Fitting an antibody to an acidic face of catechol 2,3-dioxygenase

How does an antibody grip a surface where carboxylates crowd together with arginines, a histidine, a few nonpolar side chains and exposed backbone? Polar groups give up water on binding and need partners in return, yet a charge that suits one neighbour may repel the next. That is the problem at this site on catechol 2,3-dioxygenase from Bacillales.

Target sequence: MIDLERLNHLTVATRNLDEAKHFYSEVLRFKELARPPFKSKGVWYDLGEQQLHVVENPYSETLRANGINSLEGHFSIWVKSYGKTLQWLEEAGIEYEAEPDSAAGFSQIYILDRDNNVIEFAAQSKN

Starting antibody Fv: VH: QVQLVQSGAEVKKPGASVKVSCKAFGYNFTRRKIHWVRQAPGQGLEWVGWINPKSGKTNYAQKFQGRVTMTRDTSISTAYMELSRLRSDDTAVYYCARYNYFITALDIWGQGTMVTVSS VL: DIQMTQSPSSVSASVGDRVTIACRASESIDSRLNWYQQRPGKAPQLLIYAAYRLHSGVPSRFSGSGSGTDFTLTINSLQPEDFATYYCQQYAKPPWTFGGGTKLEIK

Co-folded model of the target and the binder:
Amino acid sequence: MIDLERLNHLTVATRNLDEAKHFYSEVLRFKELARPPFKSKGVWYDLGEQQLHVVENPYSETLRANGINSLEGHFSIWVKSYGKTLQWLEEAGIEYEAEPDSAAGFSQIYILDRDNNVIEFAAQSKN
Amino acid sequence: QVQLVQSGAEVKKPGASVKVSCKAFGYNFTRRKIHWVRQAPGQGLEWVGWINPKSGKTNYAQKFQGRVTMTRDTSISTAYMELSRLRSDDTAVYYCARYNYFITALDIWGQGTMVTVSS
Amino acid sequence: DIQMTQSPSSVSASVGDRVTIACRASESIDSRLNWYQQRPGKAPQLLIYAAYRLHSGVPSRFSGSGSGTDFTLTINSLQPEDFATYYCQQYAKPPWTFGGGTKLEIK
Repeated sequence: MIDLERLNHLTVATRNLDEAKHFYSEVLRFKELARPPFKSKGVWYDLGEQQLHVVENPYSETLRANGINSLEGHFSIWVKSYGKTLQWLEEAGIEYEAEPDSAAGFSQIYILDRDNNVIEFAAQSKN
Repeated sequence: QVQLVQSGAEVKKPGASVKVSCKAFGYNFTRRKIHWVRQAPGQGLEWVGWINPKSGKTNYAQKFQGRVTMTRDTSISTAYMELSRLRSDDTAVYYCARYNYFITALDIWGQGTMVTVSS
Repeated sequence: DIQMTQSPSSVSASVGDRVTIACRASESIDSRLNWYQQRPGKAPQLLIYAAYRLHSGVPSRFSGSGSGTDFTLTINSLQPEDFATYYCQQYAKPPWTFGGGTKLEIK
């Protein structure tokens, strides 16, 4: 039996690392982590208990051409406030789709990064 | 291929109104804010405000609050800026520009619309 | 409102020269600054975003630097097409404001 412990990290691909770094670091305000000197280009971000890894790979088969779709492969990050997250996205002018009353019992907000990777923000309350 | 095309030049008298249009091509119009920026002859750039084409929500510089109205028609991918109670110092080229939030900048600009206000 | 002050207001230079243009914000804007180029009779075009990141298709002779309140645009080895007016623009907080512009003229 595979004896699972916990999620270690998530990886997404980008066509352009400089643009991805601007979006994740400056627009979303994710905290960069020190990354080992791999030969590949990338950046690591702190998601609390896990890490997001962004790798420059313009030929990745996971790169998509299309919009926000919760049925696409994605990752979800807990946020403390649904309302404050929405307000922040509105002020930043970021396109989103919101589901305040999902069947899963928490609120959901979906955005895209520059490479159409789907990012979910999940909140326990609608506040 | 991605472009913004604005309506033609306007000549108006003080006290009148003008409505400038900005039609978007080559991208999903509702997914990006449209900013309006003006430039008086021989002068610099001045931010007027923005509209979110999806929601219709707007934000205006205080200088224009009460005189400017920004609207859109999503069925024809067109944004509008209307300025009322025109004064001679409203004479300017009016630009629409697309906000690209991935790079936090105005990445596509319309060609500009000259609005001349003269008695 | 955040005031943006550009200097000089104009500069004369020759093809091949190195030119620097300064932009100062009235309060810290971190790196939330863009640079635009406006050729005579044309709409502005984006050159640099986030103080130092080169926009797609912009020649590498352009570079930006600075953070906080003091920013610089540098053009190395000036070309004939670079004679234009340059504007900085802050996006730290509304209203978004532009510098007064720097006109770069051929000597």

All structures here are computed, and every outcome is a prediction from the modelled interface, not a measurement. H: and L: mark the antibody's heavy and light chains, each numbered sequentially; residues without a prefix belong to the target. Each mutant is made from the template, the best design so far.

1. Q: H:Arg31 in CDR-H1 forms a salt bridge with Glu95, and H:Lys54 in CDR-H2 grazes Tyr96. What does H:R31N/H:K54Y do to binding? A: It impairs predicted binding, and the template stays. The mutant cannot be placed reliably on the target. Removing two positive charges near an acidic stretch may hurt, but their effects cannot be separated.

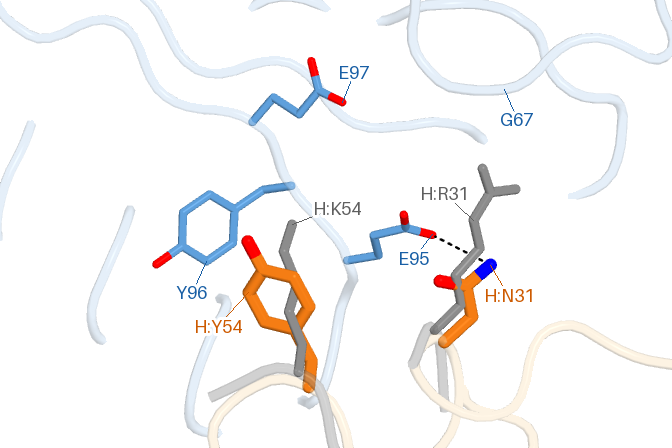
H:R31N/H:K54Y near Glu95, Tyr96 and Glu97, with old side chains gray, new ones orange and target residues blue. Each close-up shows one of several predicted models, with close polar atoms joined by dashes; some don't hold up in repeat predictions, and the text doesn't count them.

2. Q: H:Tyr99 in CDR-H3 brushes Ala92, while L:Arg53 in CDR-L2 rests against His22 and hydrogen-bonds to the Asp18 backbone. Would H:Y99T/L:R53E be worth keeping? A: No, predicted binding declines sharply. No dependable pose emerges. Glutamate cannot donate arginine's hydrogen bond and brings negative charge toward an acidic helix, though losing the tyrosine may also matter.

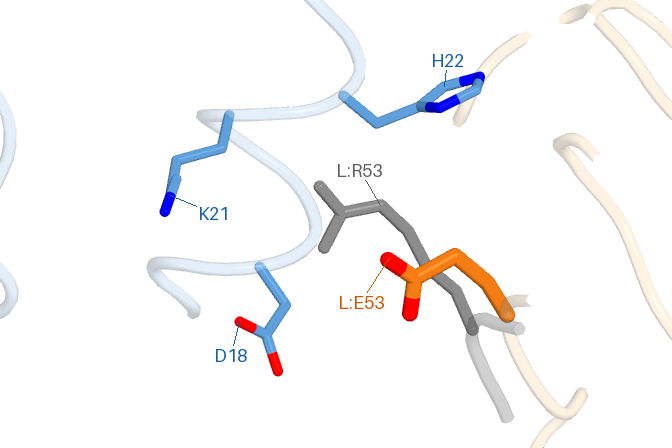
L:R53E beside Asp18, Lys21 and His22.

3. Q: In CDR-H3, H:Phe102 lies against Phe23, Asp113 and Arg114, and H:Ile103 just reaches His22. What happens to binding in the H:F102Y/H:I103H mutant? A: It likely goes down, so both are dropped. Both positions become more polar, but the pose is too uncertain for contacts to explain the loss.

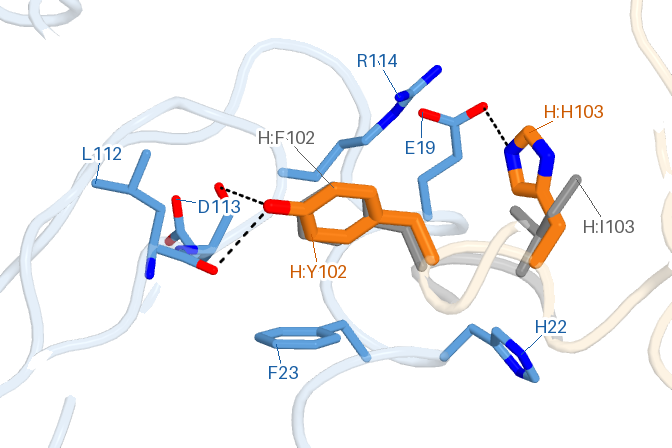
H:F102Y/H:I103H with His22, Phe23, Asp113 and Arg114.

4. Q: H:Tyr101 in CDR-H3 covers Phe23, Gly93, Ile94 and Glu95. What does H:Y101R do to binding? A: It severely impairs predicted binding and is discarded. The mutant has no convincing placement. Despite nearby Glu95, this patch is largely nonpolar and probably accommodates a long, charged side chain poorly.

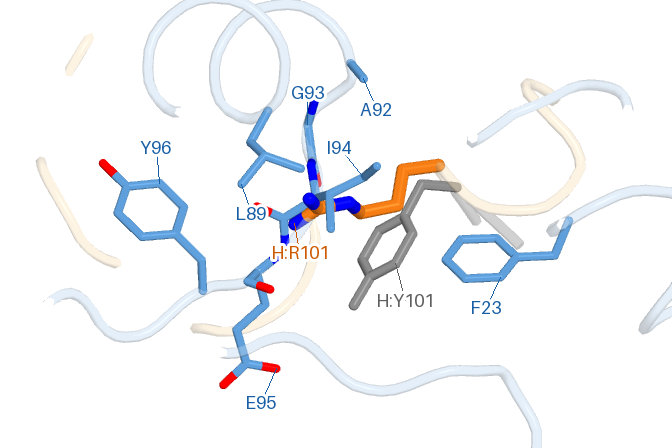
H:Y101R overlaid on the template's pose, near Phe23, Gly93, Ile94 and Glu95.

5. Q: H:Arg31 pairs with Glu95, and H:Tyr101 spans Phe23 and the Gly93 loop. Would H:R31N/H:Y101L be worth adopting? A: No, predicted binding falls steeply. Again there is no trustworthy pose. A nonpolar replacement is not enough in this pairing, though the asparagine may share the blame.

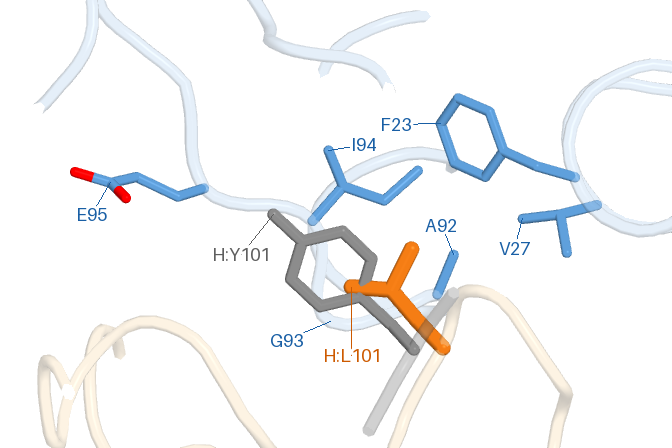
H:Y101L among Phe23, Gly93, Ile94 and Glu95.

6. Q: H:Lys33 in CDR-H1 sits against Gly93. What happens to binding with H:K33Q? A: It likely goes up a great deal, and this mutant becomes the template. Glutamine keeps the Gly93 contact and hydrogen-bonds to the Glu90 backbone. CDR-H2 also engages Glu90, through hydrogen bonds from H:Asn52 and H:Ser55 and packing by H:Lys57. A neutral amide is probably easier to bury here than lysine's charge, letting the neighbouring loop settle.

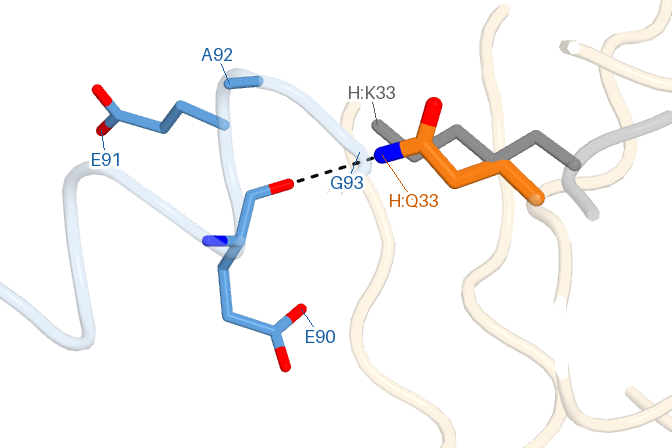
H:K33Q beside Glu90, Glu91, Ala92 and Gly93.

7. Q: Neither H:Phe29 in CDR-H1 nor L:Asp30 in CDR-L1 touches the target consistently. What does H:F29I/L:D30E do to binding? A: It enhances predicted binding, and both substitutions join the template. L:Glu30 forms a salt bridge with Arg29, plausibly because its extra methylene adds reach. H:Ile29 makes no lasting contact, but an indirect contribution remains possible.

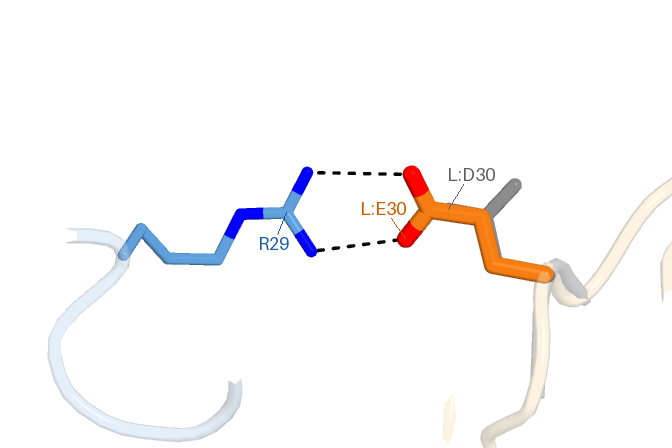
L:D30E and Arg29.

8. Q: L:Glu30 now pairs with Arg29, and the framework residue L:Tyr49 leans on His22. Would L:E30Y/L:Y49Q be worth keeping? A: No, predicted binding declines greatly. L:Tyr30 finds no steady partner, L:Gln49 trades His22 for a hydrogen bond to Glu19, and L:Arg53 loses its bond to the Asp18 backbone. The new bond apparently cannot repay these losses.

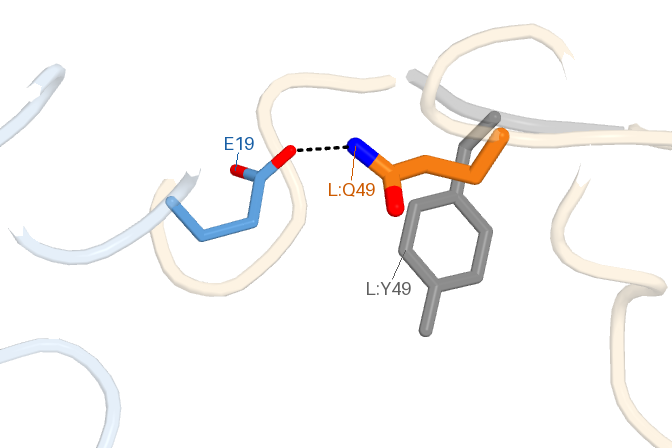
L:Y49Q near Glu19, with the template overlaid on the mutant's pose.

9. Q: H:Ser55 in CDR-H2 hydrogen-bonds to Glu90. What happens to binding with H:S55K? A: It likely goes down, so serine stays. Lysine lies against Tyr96 instead of pairing with Glu90, while H:Trp50 loses contact with Glu90 and H:Tyr99 with Gly93. A short hydroxyl group seems to fit where a long cation does not.

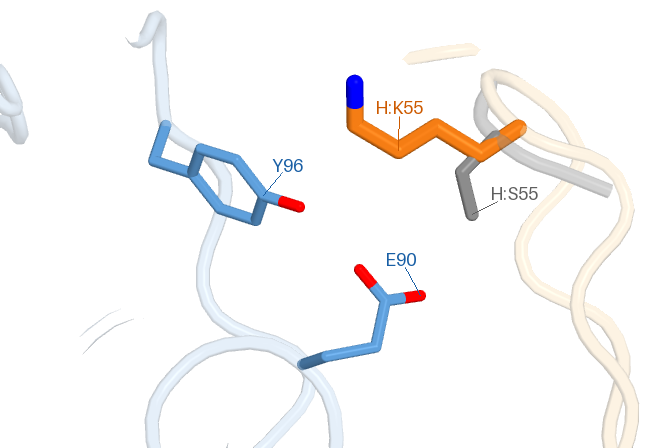
H:S55K with Glu90 and Tyr96.

10. Q: H:Thr104 in CDR-H3 hydrogen-bonds to His22, which L:Tyr49 also touches. What does H:T104N/L:Y49I do to binding? A: It strongly impairs predicted binding, and the template stands. Asparagine retains a hydrogen bond to His22, but isoleucine makes no stable contact. L:Arg53 exchanges its Asp18 bond for one to His22 and approaches the like-charged Arg114. Lost aromatic packing and added repulsion may outweigh a new salt bridge between L:Arg32 and Glu26.

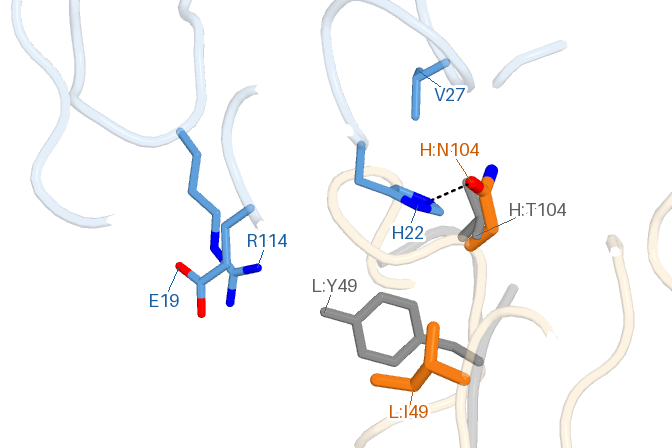
H:T104N/L:Y49I with Glu19, His22, Val27 and Arg114.

11. Q: H:Arg31 both packs against Glu95 and pairs with its charge. Would H:R31K be worth adopting? A: Not especially; predicted binding barely changes, and arginine stays. Lysine keeps the packing without the salt bridge, suggesting that this bridge is dispensable while a cation remains nearby.

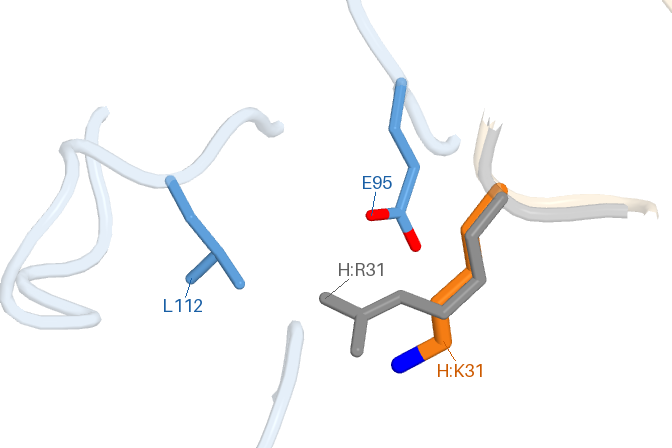
H:R31K with Glu95 and Leu112.

12. Q: H:Phe102 nestles among Phe23, Leu112, Asp113 and Arg114, while H:Ile103 skims His22 and Arg114. What happens to binding with H:F102Y/H:I103V? A: It likely stays put, and the template is unchanged. Tyrosine preserves the packing and adds hydrogen bonds to the Leu112 and Asp113 backbone, while valine remains peripheral. The new bonds may only repay the cost of stripping water from the hydroxyl.

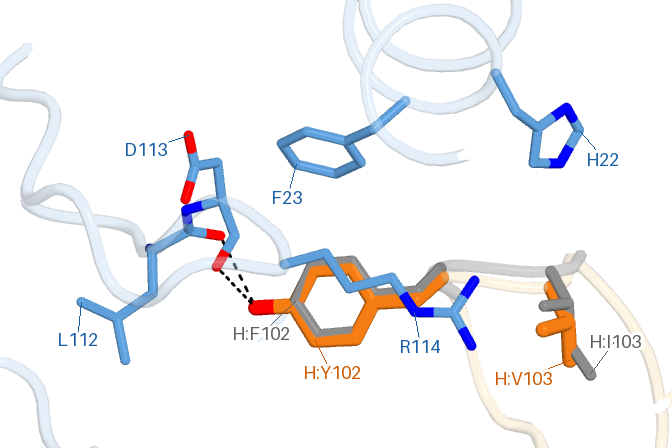
H:F102Y/H:I103V among His22, Phe23, Leu112, Asp113 and Arg114.

13. Q: H:Tyr101 contacts Phe23, Gly93, Ile94 and Glu95, and H:Ile103 lightly touches His22 and Arg114. What does H:Y101P/H:I103V do to binding? A: It enhances predicted binding, and this mutant becomes the template. Proline touches only Gly93 and Ile94, and valine's contacts remain slight, but Arg114 gains hydrogen bonds from the H:Phe102 backbone and L:Tyr49. Proline's ring may hold CDR-H3 in a favorable shape, although neither substitution is tested alone.

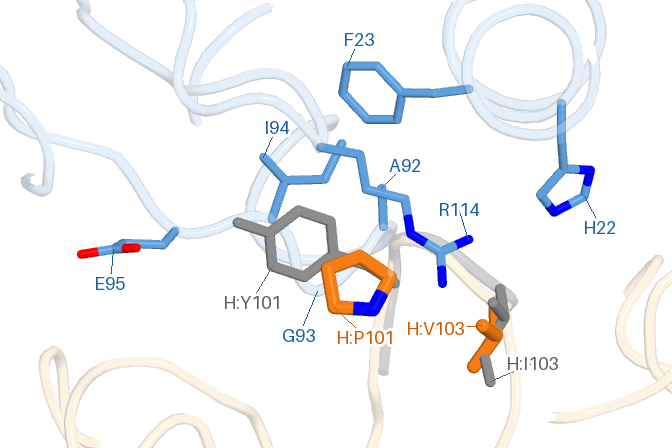
H:Y101P/H:I103V with His22, Phe23, Gly93, Ile94 and Arg114.

14. Q: H:Arg31 bridges to Glu95, and H:Thr104 both packs against and hydrogen-bonds to His22. Would H:R31K/H:T104L be worth keeping? A: No, predicted binding drops sharply. Lysine keeps the salt bridge here, and H:Gln33 gains a bond to the Glu91 backbone. Leucine touches His22 and Val27, but its side chain cannot hydrogen-bond. The H:Phe102 bond to Arg114 and the H:Trp50 contact with Glu90 also disappear. Given mutant 11, the bulkier, nonpolar leucine is the likelier cause.

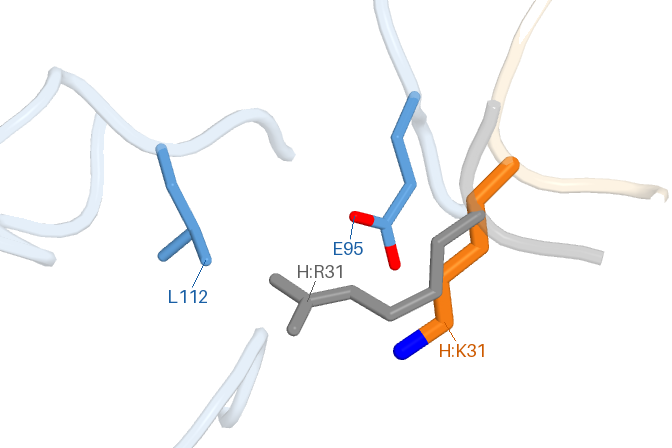
The H:R31K substitution of this pair, near Glu95 and Leu112.

15. Q: H:Arg31 still pairs with Glu95 in the current template. What happens to binding with H:R31K alone? A: It likely stays about level, so arginine is retained. Lysine touches Glu95 without a salt bridge, and H:Arg32 loses its own bridge to that residue. This tolerance points to H:T104L as the source of the loss in mutant 14.

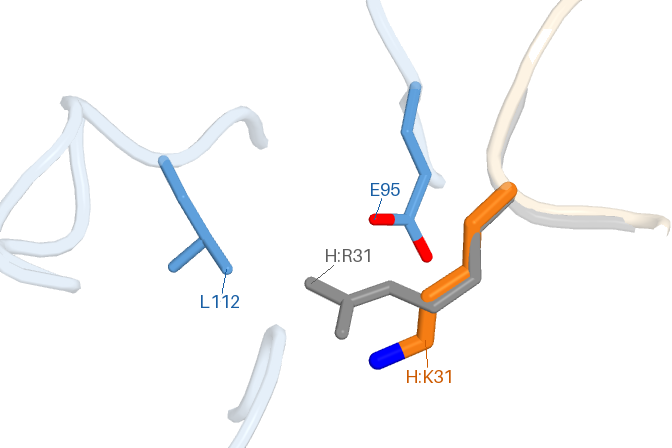
H:R31K alone, beside Glu95 and Leu112.

The best design is mutant 13, which carries H:F29I/H:K33Q/H:Y101P/H:I103V/L:D30E. Its interface is modelled with confidence, and its predicted binding is far better than that of the starting antibody.

Final sequence: VH: QVQLVQSGAEVKKPGASVKVSCKAFGYNITRRQIHWVRQAPGQGLEWVGWINPKSGKTNYAQKFQGRVTMTRDTSISTAYMELSRLRSDDTAVYYCARYNPFVTALDIWGQGTMVTVSS VL: DIQMTQSPSSVSASVGDRVTIACRASESIESRLNWYQQRPGKAPQLLIYAAYRLHSGVPSRFSGSGSGTDFTLTINSLQPEDFATYYCQQYAKPPWTFGGGTKLEIK

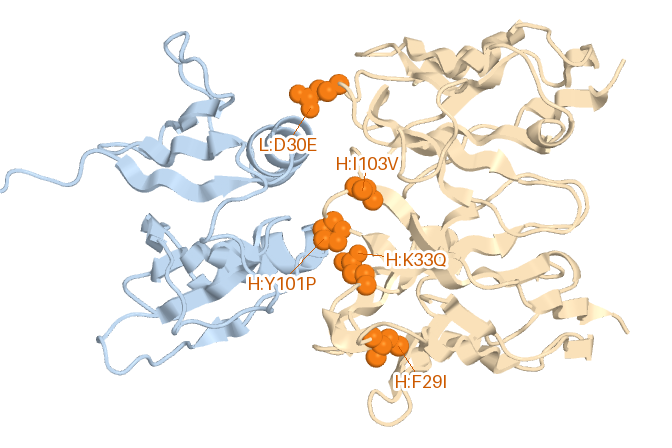
The final complex, with the target pale blue, the antibody pale orange and side chains that differ from the start as orange spheres.

What, then, does this target want? The predictions most clearly favor neutral glutamine over lysine at H:33, facing the Glu90 backbone, with small polar H:Asn52 and H:Ser55 also bonding to Glu90. In CDR-H3 they favor proline at H:101 together with valine at H:103, an aromatic ring at H:102 between Phe23 and Arg114, and a compact hydrogen-bonding threonine at H:104 against His22. On the light chain they favor L:Tyr49 and L:Arg53 around His22 and L:Glu30 reaching Arg29, though that evidence comes from paired substitutions. Either arginine or lysine serves at H:31 beside Glu95.

The predictions disfavor adding positive charge merely because the site is acidic, as with lysine at H:55 or arginine at H:101. They also disfavor changes that strip away the aromatic packing or hydrogen bonding around His22.